Mutating a minibinder against a GNAT family acetyltransferase

The target is a GNAT family acetyltransferase from Pseudomonadota, possibly a single domain of the protein: MRIRPATEADVAALIAIDSVAPQDAHRRVQIRQWCMAGNCYLAEGEEGQLMAYGVLNGHFFGCGFIEMLMVAAGGRRHGTGARMIAALISRCPQPKLFTSTNRSNLPMRALLLKAGFIESGYIENLDENDPELVFFYPRRGAEN

The starting design is a 63-residue minibinder: MVDVEKFIKDNGMKSVGYINIDGIKFYVAYDKEKNLFPVYAAIDGEVELQSKDVRDQIRSSLQ

This is the structural model for those sequences.
């Protein structure tokens, strides 16, 4: 499995593997914008099939932020999410990295904790009982 | 010693959470009367209203 930056040429293929994009024009626009900004990375299998993509930016209090992680249906049985997160951590140029997910997203929470993220806060969804949990990755070698 | 969540409640707002960045807790409130989400932190023992830029970074990043 190979991880590389996505470009505008990859947009159609990323739309095809995204769980939301086929029926949501806003997600299709987002995918294009992420690729054009250079914030999108994708994982390819040995035969060139797309396994996942992840979106990393530097717009959270001067820190890195994982804005999106999408694992294609065919990639779920191979630890693809964990490998993508590890790659985004490695490629993050900022000393600290944050991300978030809803409390109800148990698979993503487990994945982040296994990758070494630490819970760092939450924001309530005012009319829903499913807060957005915030996670951060302590820099490698940092001691408390 | 200052209790930011108590300040939020005492001023008629709802505490909707916090984010810890570099050891500073940024508390997010909801002001129903103004339909706003002010952000507060304890700075030098006082509750300080954070700038619009701080608020915007929290809102734009958390989807």

All structures and binding effects here are computed, and only experiments could confirm them.

What does p.Gln50Met, in the binder's fourth strand, do?

Prediction: It ranks about the same as the starting design, which remains the current lead. Neither the polar glutamine nor the greasier methionine makes lasting contact with the target.

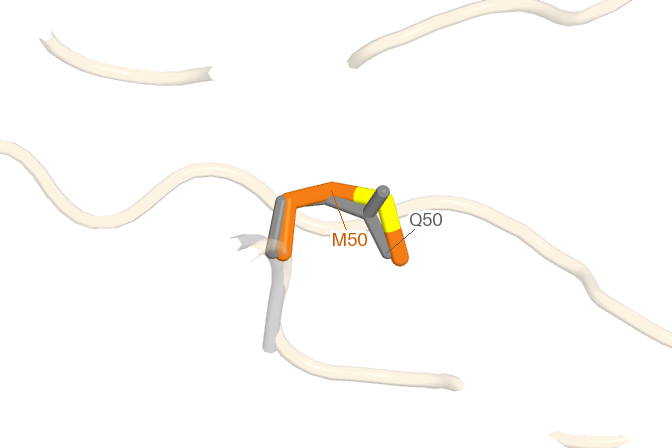
The p.Gln50Met site, with no target residue near enough to draw; close-ups show old side chains in gray, new ones in orange and target residues in blue. Each close-up shows one of several predicted models, with close polar atoms joined by dashes; some don't hold up in repeat predictions, and the text doesn't count them.

How does p.Tyr30Met fare in the second strand?

Prediction: It is a poorer predicted binder and is dropped. Binder Tyr30 rests against target Leu126, whereas the methionine variant cannot be placed reliably. A rigid ring may support that leucine better than a flexible chain.

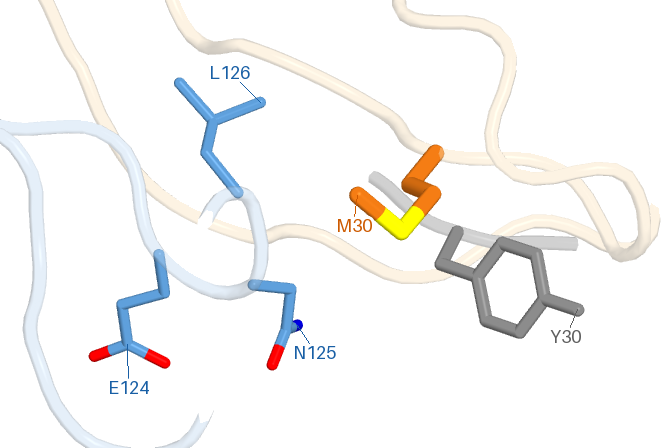
The p.Tyr30Met site with target Glu124, Asn125 and Leu126.

What if p.Tyr18Phe removes a hydroxyl from the first strand?

Prediction: The ranking is essentially unchanged, and the current lead keeps Tyr18. Either ring lies against target Gly121 and Tyr122, and the backbone hydrogen bond with Tyr122 persists, so the hydroxyl appears dispensable.

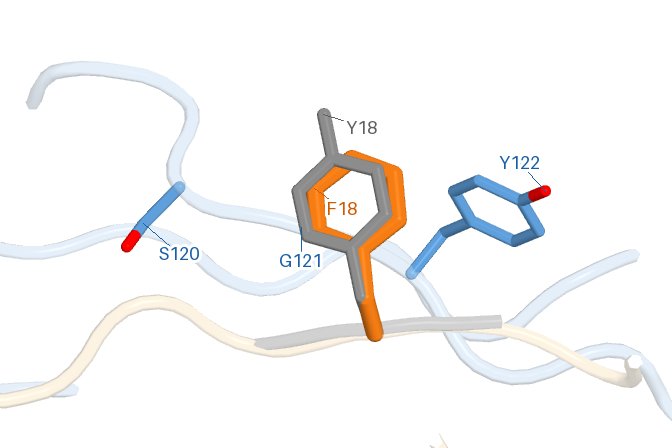
The p.Tyr18Phe site with target Ser120, Gly121 and Tyr122.

And if p.Phe37Tyr adds a hydroxyl in a binder loop?

Prediction: It ranks level with the current lead and is not adopted. Both rings touch target Leu126, and the hydroxyl finds no new partner.

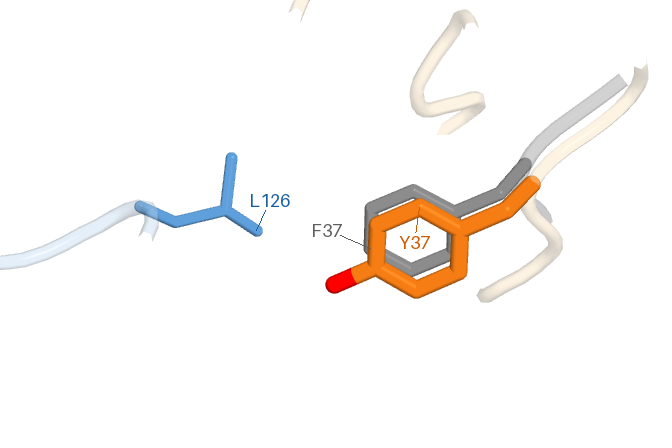
The p.Phe37Tyr site with target Leu126.

What comes of pairing p.Asn20Asp with p.Ile21Val in the first strand?

Prediction: The pair makes no appreciable difference and is left behind. Binder position 20 bonds to target Ser120 through its backbone, which aspartate does too. Binder Ile21 reaches target Phe60, Phe61 and Phe98, while the shorter valine reaches only Phe61. Binder Phe26 now also meets Phe61, which may offset the loss.

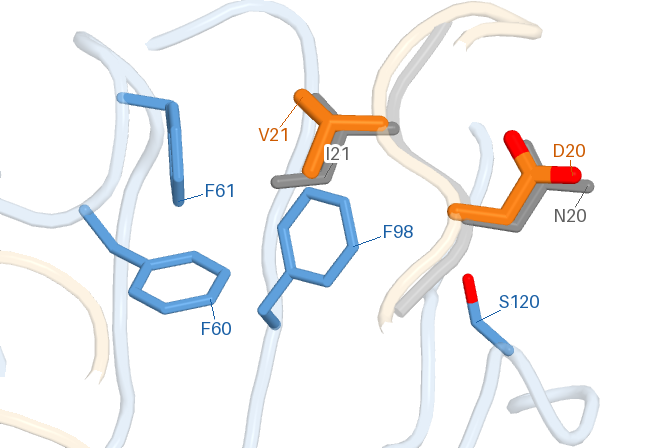
The p.Asn20Asp and p.Ile21Val sites with target Phe60, Phe61, Phe98 and Ser120.

What is the effect of p.Phe26Leu in the second strand?

Prediction: It ranks better and becomes the current lead. The binder's phenylalanine has no consistent partner on the target, but leucine settles against target Phe61. Binder Val16 also gains contact with target Glu124, and binder Leu62 with target Phe60. The smaller, branched side chain may fit beside the target's ring more easily.

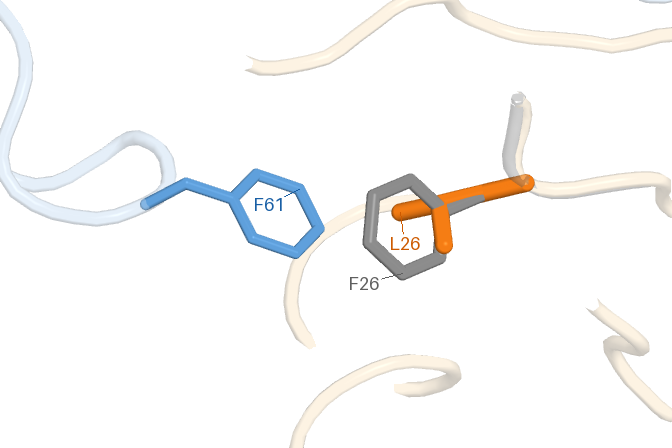
The p.Phe26Leu site with target Phe61.

How does the first strand respond to p.Ile19Pro?

Prediction: This mutation is predicted to destabilize the complex greatly and is discarded. Binder Ile19 sits among hydrophobic target residues Phe60, Ile123 and Val134; the proline variant yields no trustworthy arrangement. Proline lacks an amide hydrogen and constrains the backbone, so it probably distorts the strand that pairs with the target.

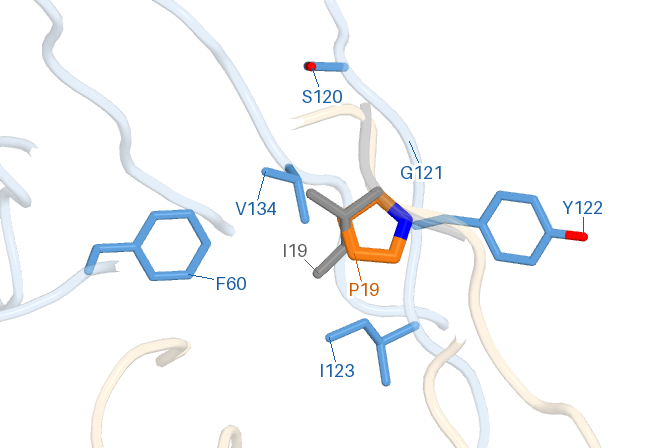
The p.Ile19Pro site with target Phe60, Ser120 to Ile123, and Val134.

What about p.Gly17Glu, in the same strand?

Prediction: It ranks far worse, so glycine stays. Binder Gly17 only grazes target Tyr122 and Ile123, and with glutamate the docking becomes uncertain. There may be no room for a long, charged side chain where the two proteins run so close.

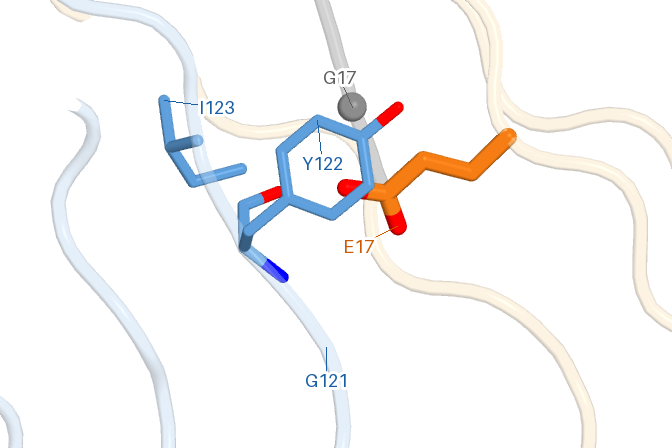
The p.Gly17Glu variant laid onto the earlier pose, with target Gly121, Tyr122 and Ile123.

What happens with p.Gln63Tyr at the binder's C-terminus?

Prediction: It is a comparable predicted binder, and the current lead stands. Glutamine has no stable contact, while tyrosine reaches target Ile123. That added contact brings no evident gain, perhaps because a chain end is mobile.

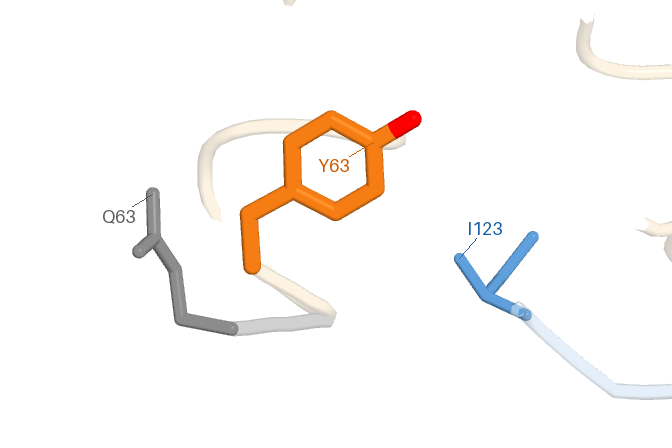
The p.Gln63Tyr site with target Ile123.

Where does a round combining p.Ile19Leu and p.Asn20Thr land?

Prediction: It ranks alongside the current lead, and neither mutation is kept. Binder Leu19 retains target Phe60 but loses Ile123 and Val134. Binder Thr20 keeps the backbone pairing with target Ser120 but loses the additional hydrogen bond to it. The contacts do not explain why these losses cost so little.

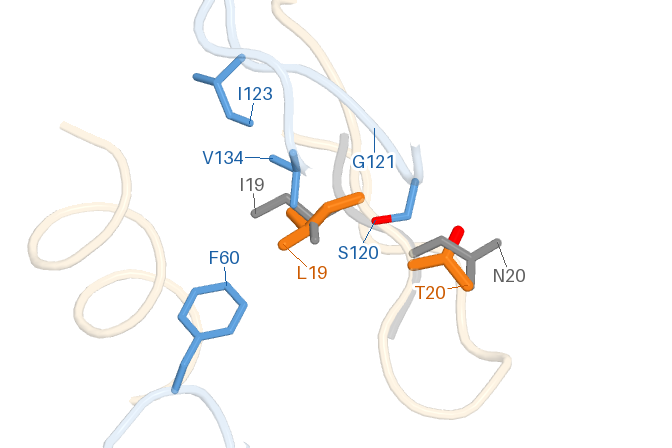
The p.Ile19Leu and p.Asn20Thr sites with target Phe60, Ser120, Ile123 and Val134.

What does p.Phe37Val do in the binder's loop?

Prediction: The result is a much poorer predicted binder, and Phe37 is retained. Its ring leans on target Leu126, while the valine variant has no dependable placement. Since tyrosine is tolerated here, the position seems to need the reach or flat surface of a ring.

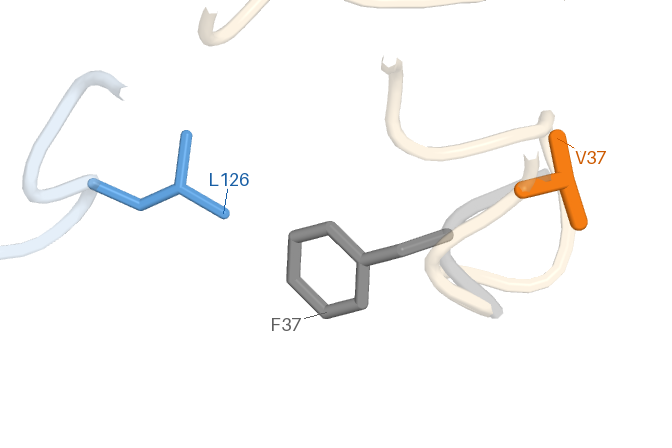
The p.Phe37Val variant laid onto the earlier pose, with target Leu126.

How does p.Gln57Leu, in the second helix, compare?

Prediction: It is predicted to stabilize the complex greatly and becomes the current lead. Binder Gln57 touches target Phe61 and hydrogen bonds to its backbone. Leucine gives up that bond but lies against both Phe60 and Phe61, a plausible match for this oily patch.

The binder also shifts. Its Val16 and Phe37 gain target Asn125, and its Val39 gains target Phe61. Meanwhile binder Ile19, Tyr30 and Val54 lose target Ile123, Leu126 and Phe61, respectively. The benefit may therefore reflect the whole rearrangement.

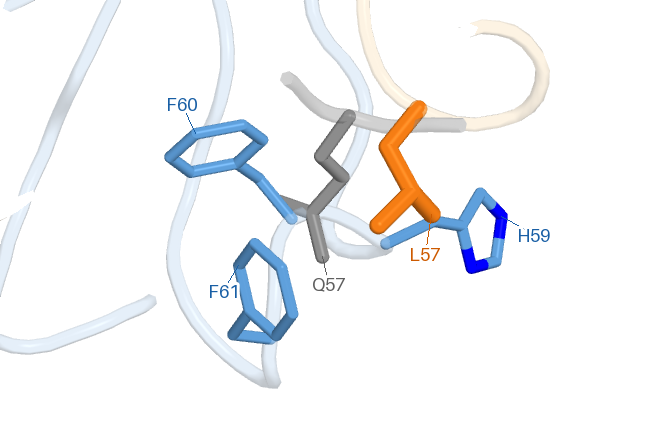
The p.Gln57Leu site, with the old binder laid onto the new pose, beside target His59, Phe60 and Phe61.

What follows from p.Tyr18Val together with p.Val28Ile?

Prediction: The pair ranks worse and is set aside. Binder Val18 keeps the backbone bond with target Tyr122 but lacks the ring's contact with Gly121 and Tyr122. Binder position 28, in the second strand, touches target Ile123 either way. Hydrogen bonds from the binder's Asn20 backbone to target Ser120, and from binder Ser60 to the backbone of target Ser100, also disappear. The missing ring is a likely cause, though neither mutation is tested alone.

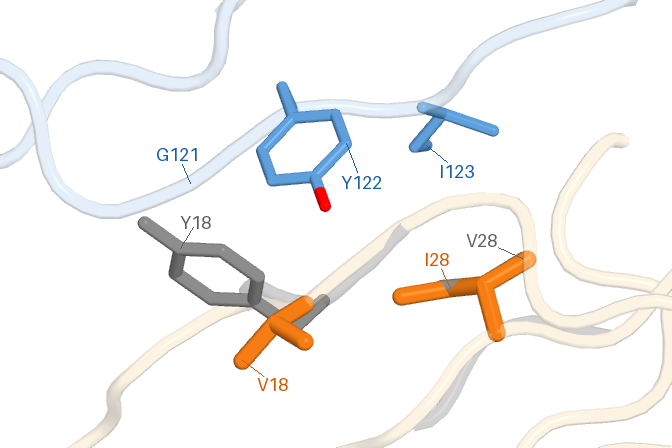
The p.Tyr18Val and p.Val28Ile sites with target Gly121, Tyr122 and Ile123.

What if p.Ala29Gly accompanies p.Leu62Ser?

Prediction: This is a better predicted binder, and both mutations enter the current lead. Binder position 29, in the second strand, has no lasting target contact before or after. In the binder's tail, Leu62 by now touches target Leu69, Pro107 and Met108, whereas serine has no regular partner. The contacts do not account for the gain, and neither mutation can be credited separately.

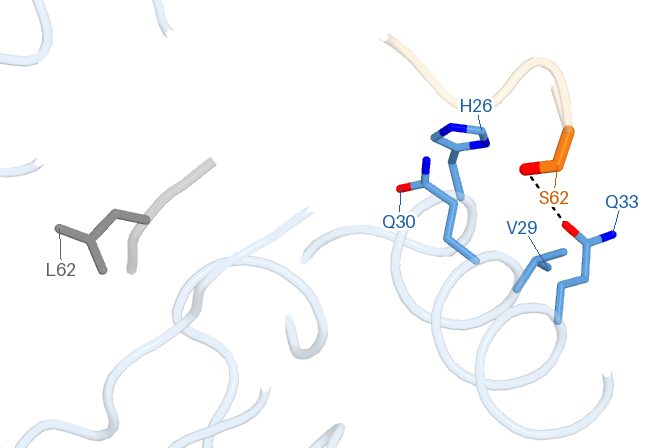
The p.Leu62Ser site, with the old binder laid onto the new pose, beside target His26, Val29, Gln30 and Gln33.

How does a round joining p.Lys14Thr with the reversal p.Ser62Leu turn out?

Prediction: Together they are predicted to destabilize the complex, so the current lead is unchanged. Binder Lys14, in the first strand, just brushes target Asn125, and threonine holds no contact. Neither serine nor the restored leucine engages the target steadily. A preference for serine in the tail would fit this round and the previous one, but each includes another mutation.

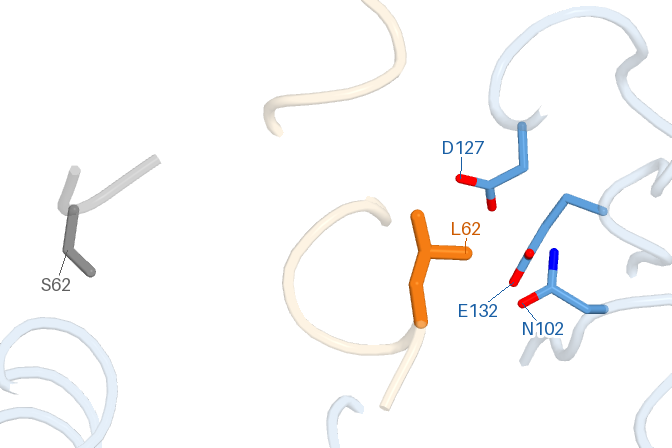
The p.Ser62Leu site, with the old binder laid onto the new pose, beside target Asn102, Asp127 and Glu132.

What do p.Asn20Ser and p.Ile58Tyr do together?

Prediction: They rank worse and are not carried forward. Binder Ser20 preserves the backbone bonds to target Ser120. In the second helix, binder Ile58 contacts target Phe60 and Phe65; tyrosine adds Ile123, Leu126 and Glu132, while binder Gln50 loses target Phe61. The larger ring may crowd the interface despite touching more of it, although the serine could also contribute.

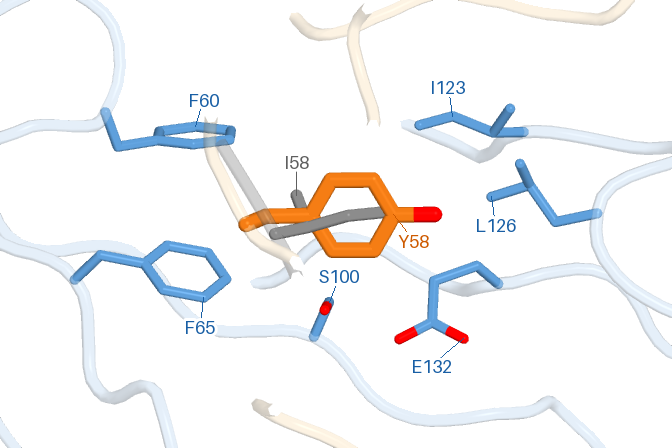
The p.Ile58Tyr site with target Phe60, Phe65, Ser100, Ile123, Leu126 and Glu132.

Which design ranks best overall?

It carries p.Phe26Leu, p.Ala29Gly, p.Gln57Leu and p.Leu62Ser, and ranks far better than the start, with a confidently predicted interface: MVDVEKFIKDNGMKSVGYINIDGIKLYVGYDKEKNLFPVYAAIDGEVELQSKDVRDLIRSSSQ

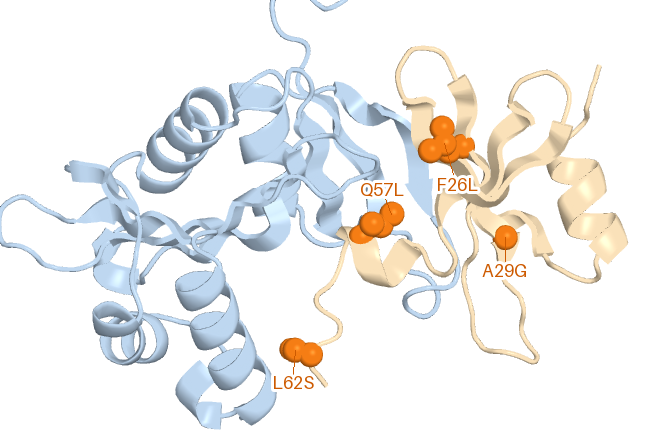
The whole final complex, with the target pale blue, the binder pale orange and side chains that differ from the start as orange spheres.

What does this target want from a binder?

The predictions favor an intact first strand, in which binder Val16, Tyr18 and Asn20 pair through their backbones with target Glu124, Tyr122 and Ser120. Along it, they favor glycine at 17, probably an aromatic ring at 18, and aliphatic side chains at 19 and 21. Position 20 appears more permissive.

They also favor hydrophobic cover for target Phe60 and Phe61, with leucines at binder positions 26 and especially 57, and Ile58 alongside. Near target Asn125 and Leu126, aromatic rings are preferred at binder positions 30 and 37. Salt bridges join binder Asp22 to target Lys96 and binder Arg59 to target Asp127 and Glu132, though no round tests them. Binder Gly29 and Ser62 are supported only as a pair.

The predictions argue against proline at binder position 19, glutamate at 17, valine at 37 and methionine at 30, and less certainly against valine at 18 and tyrosine at 58. They appear to reward side chains that fit, since extra contacts do not always raise the ranking.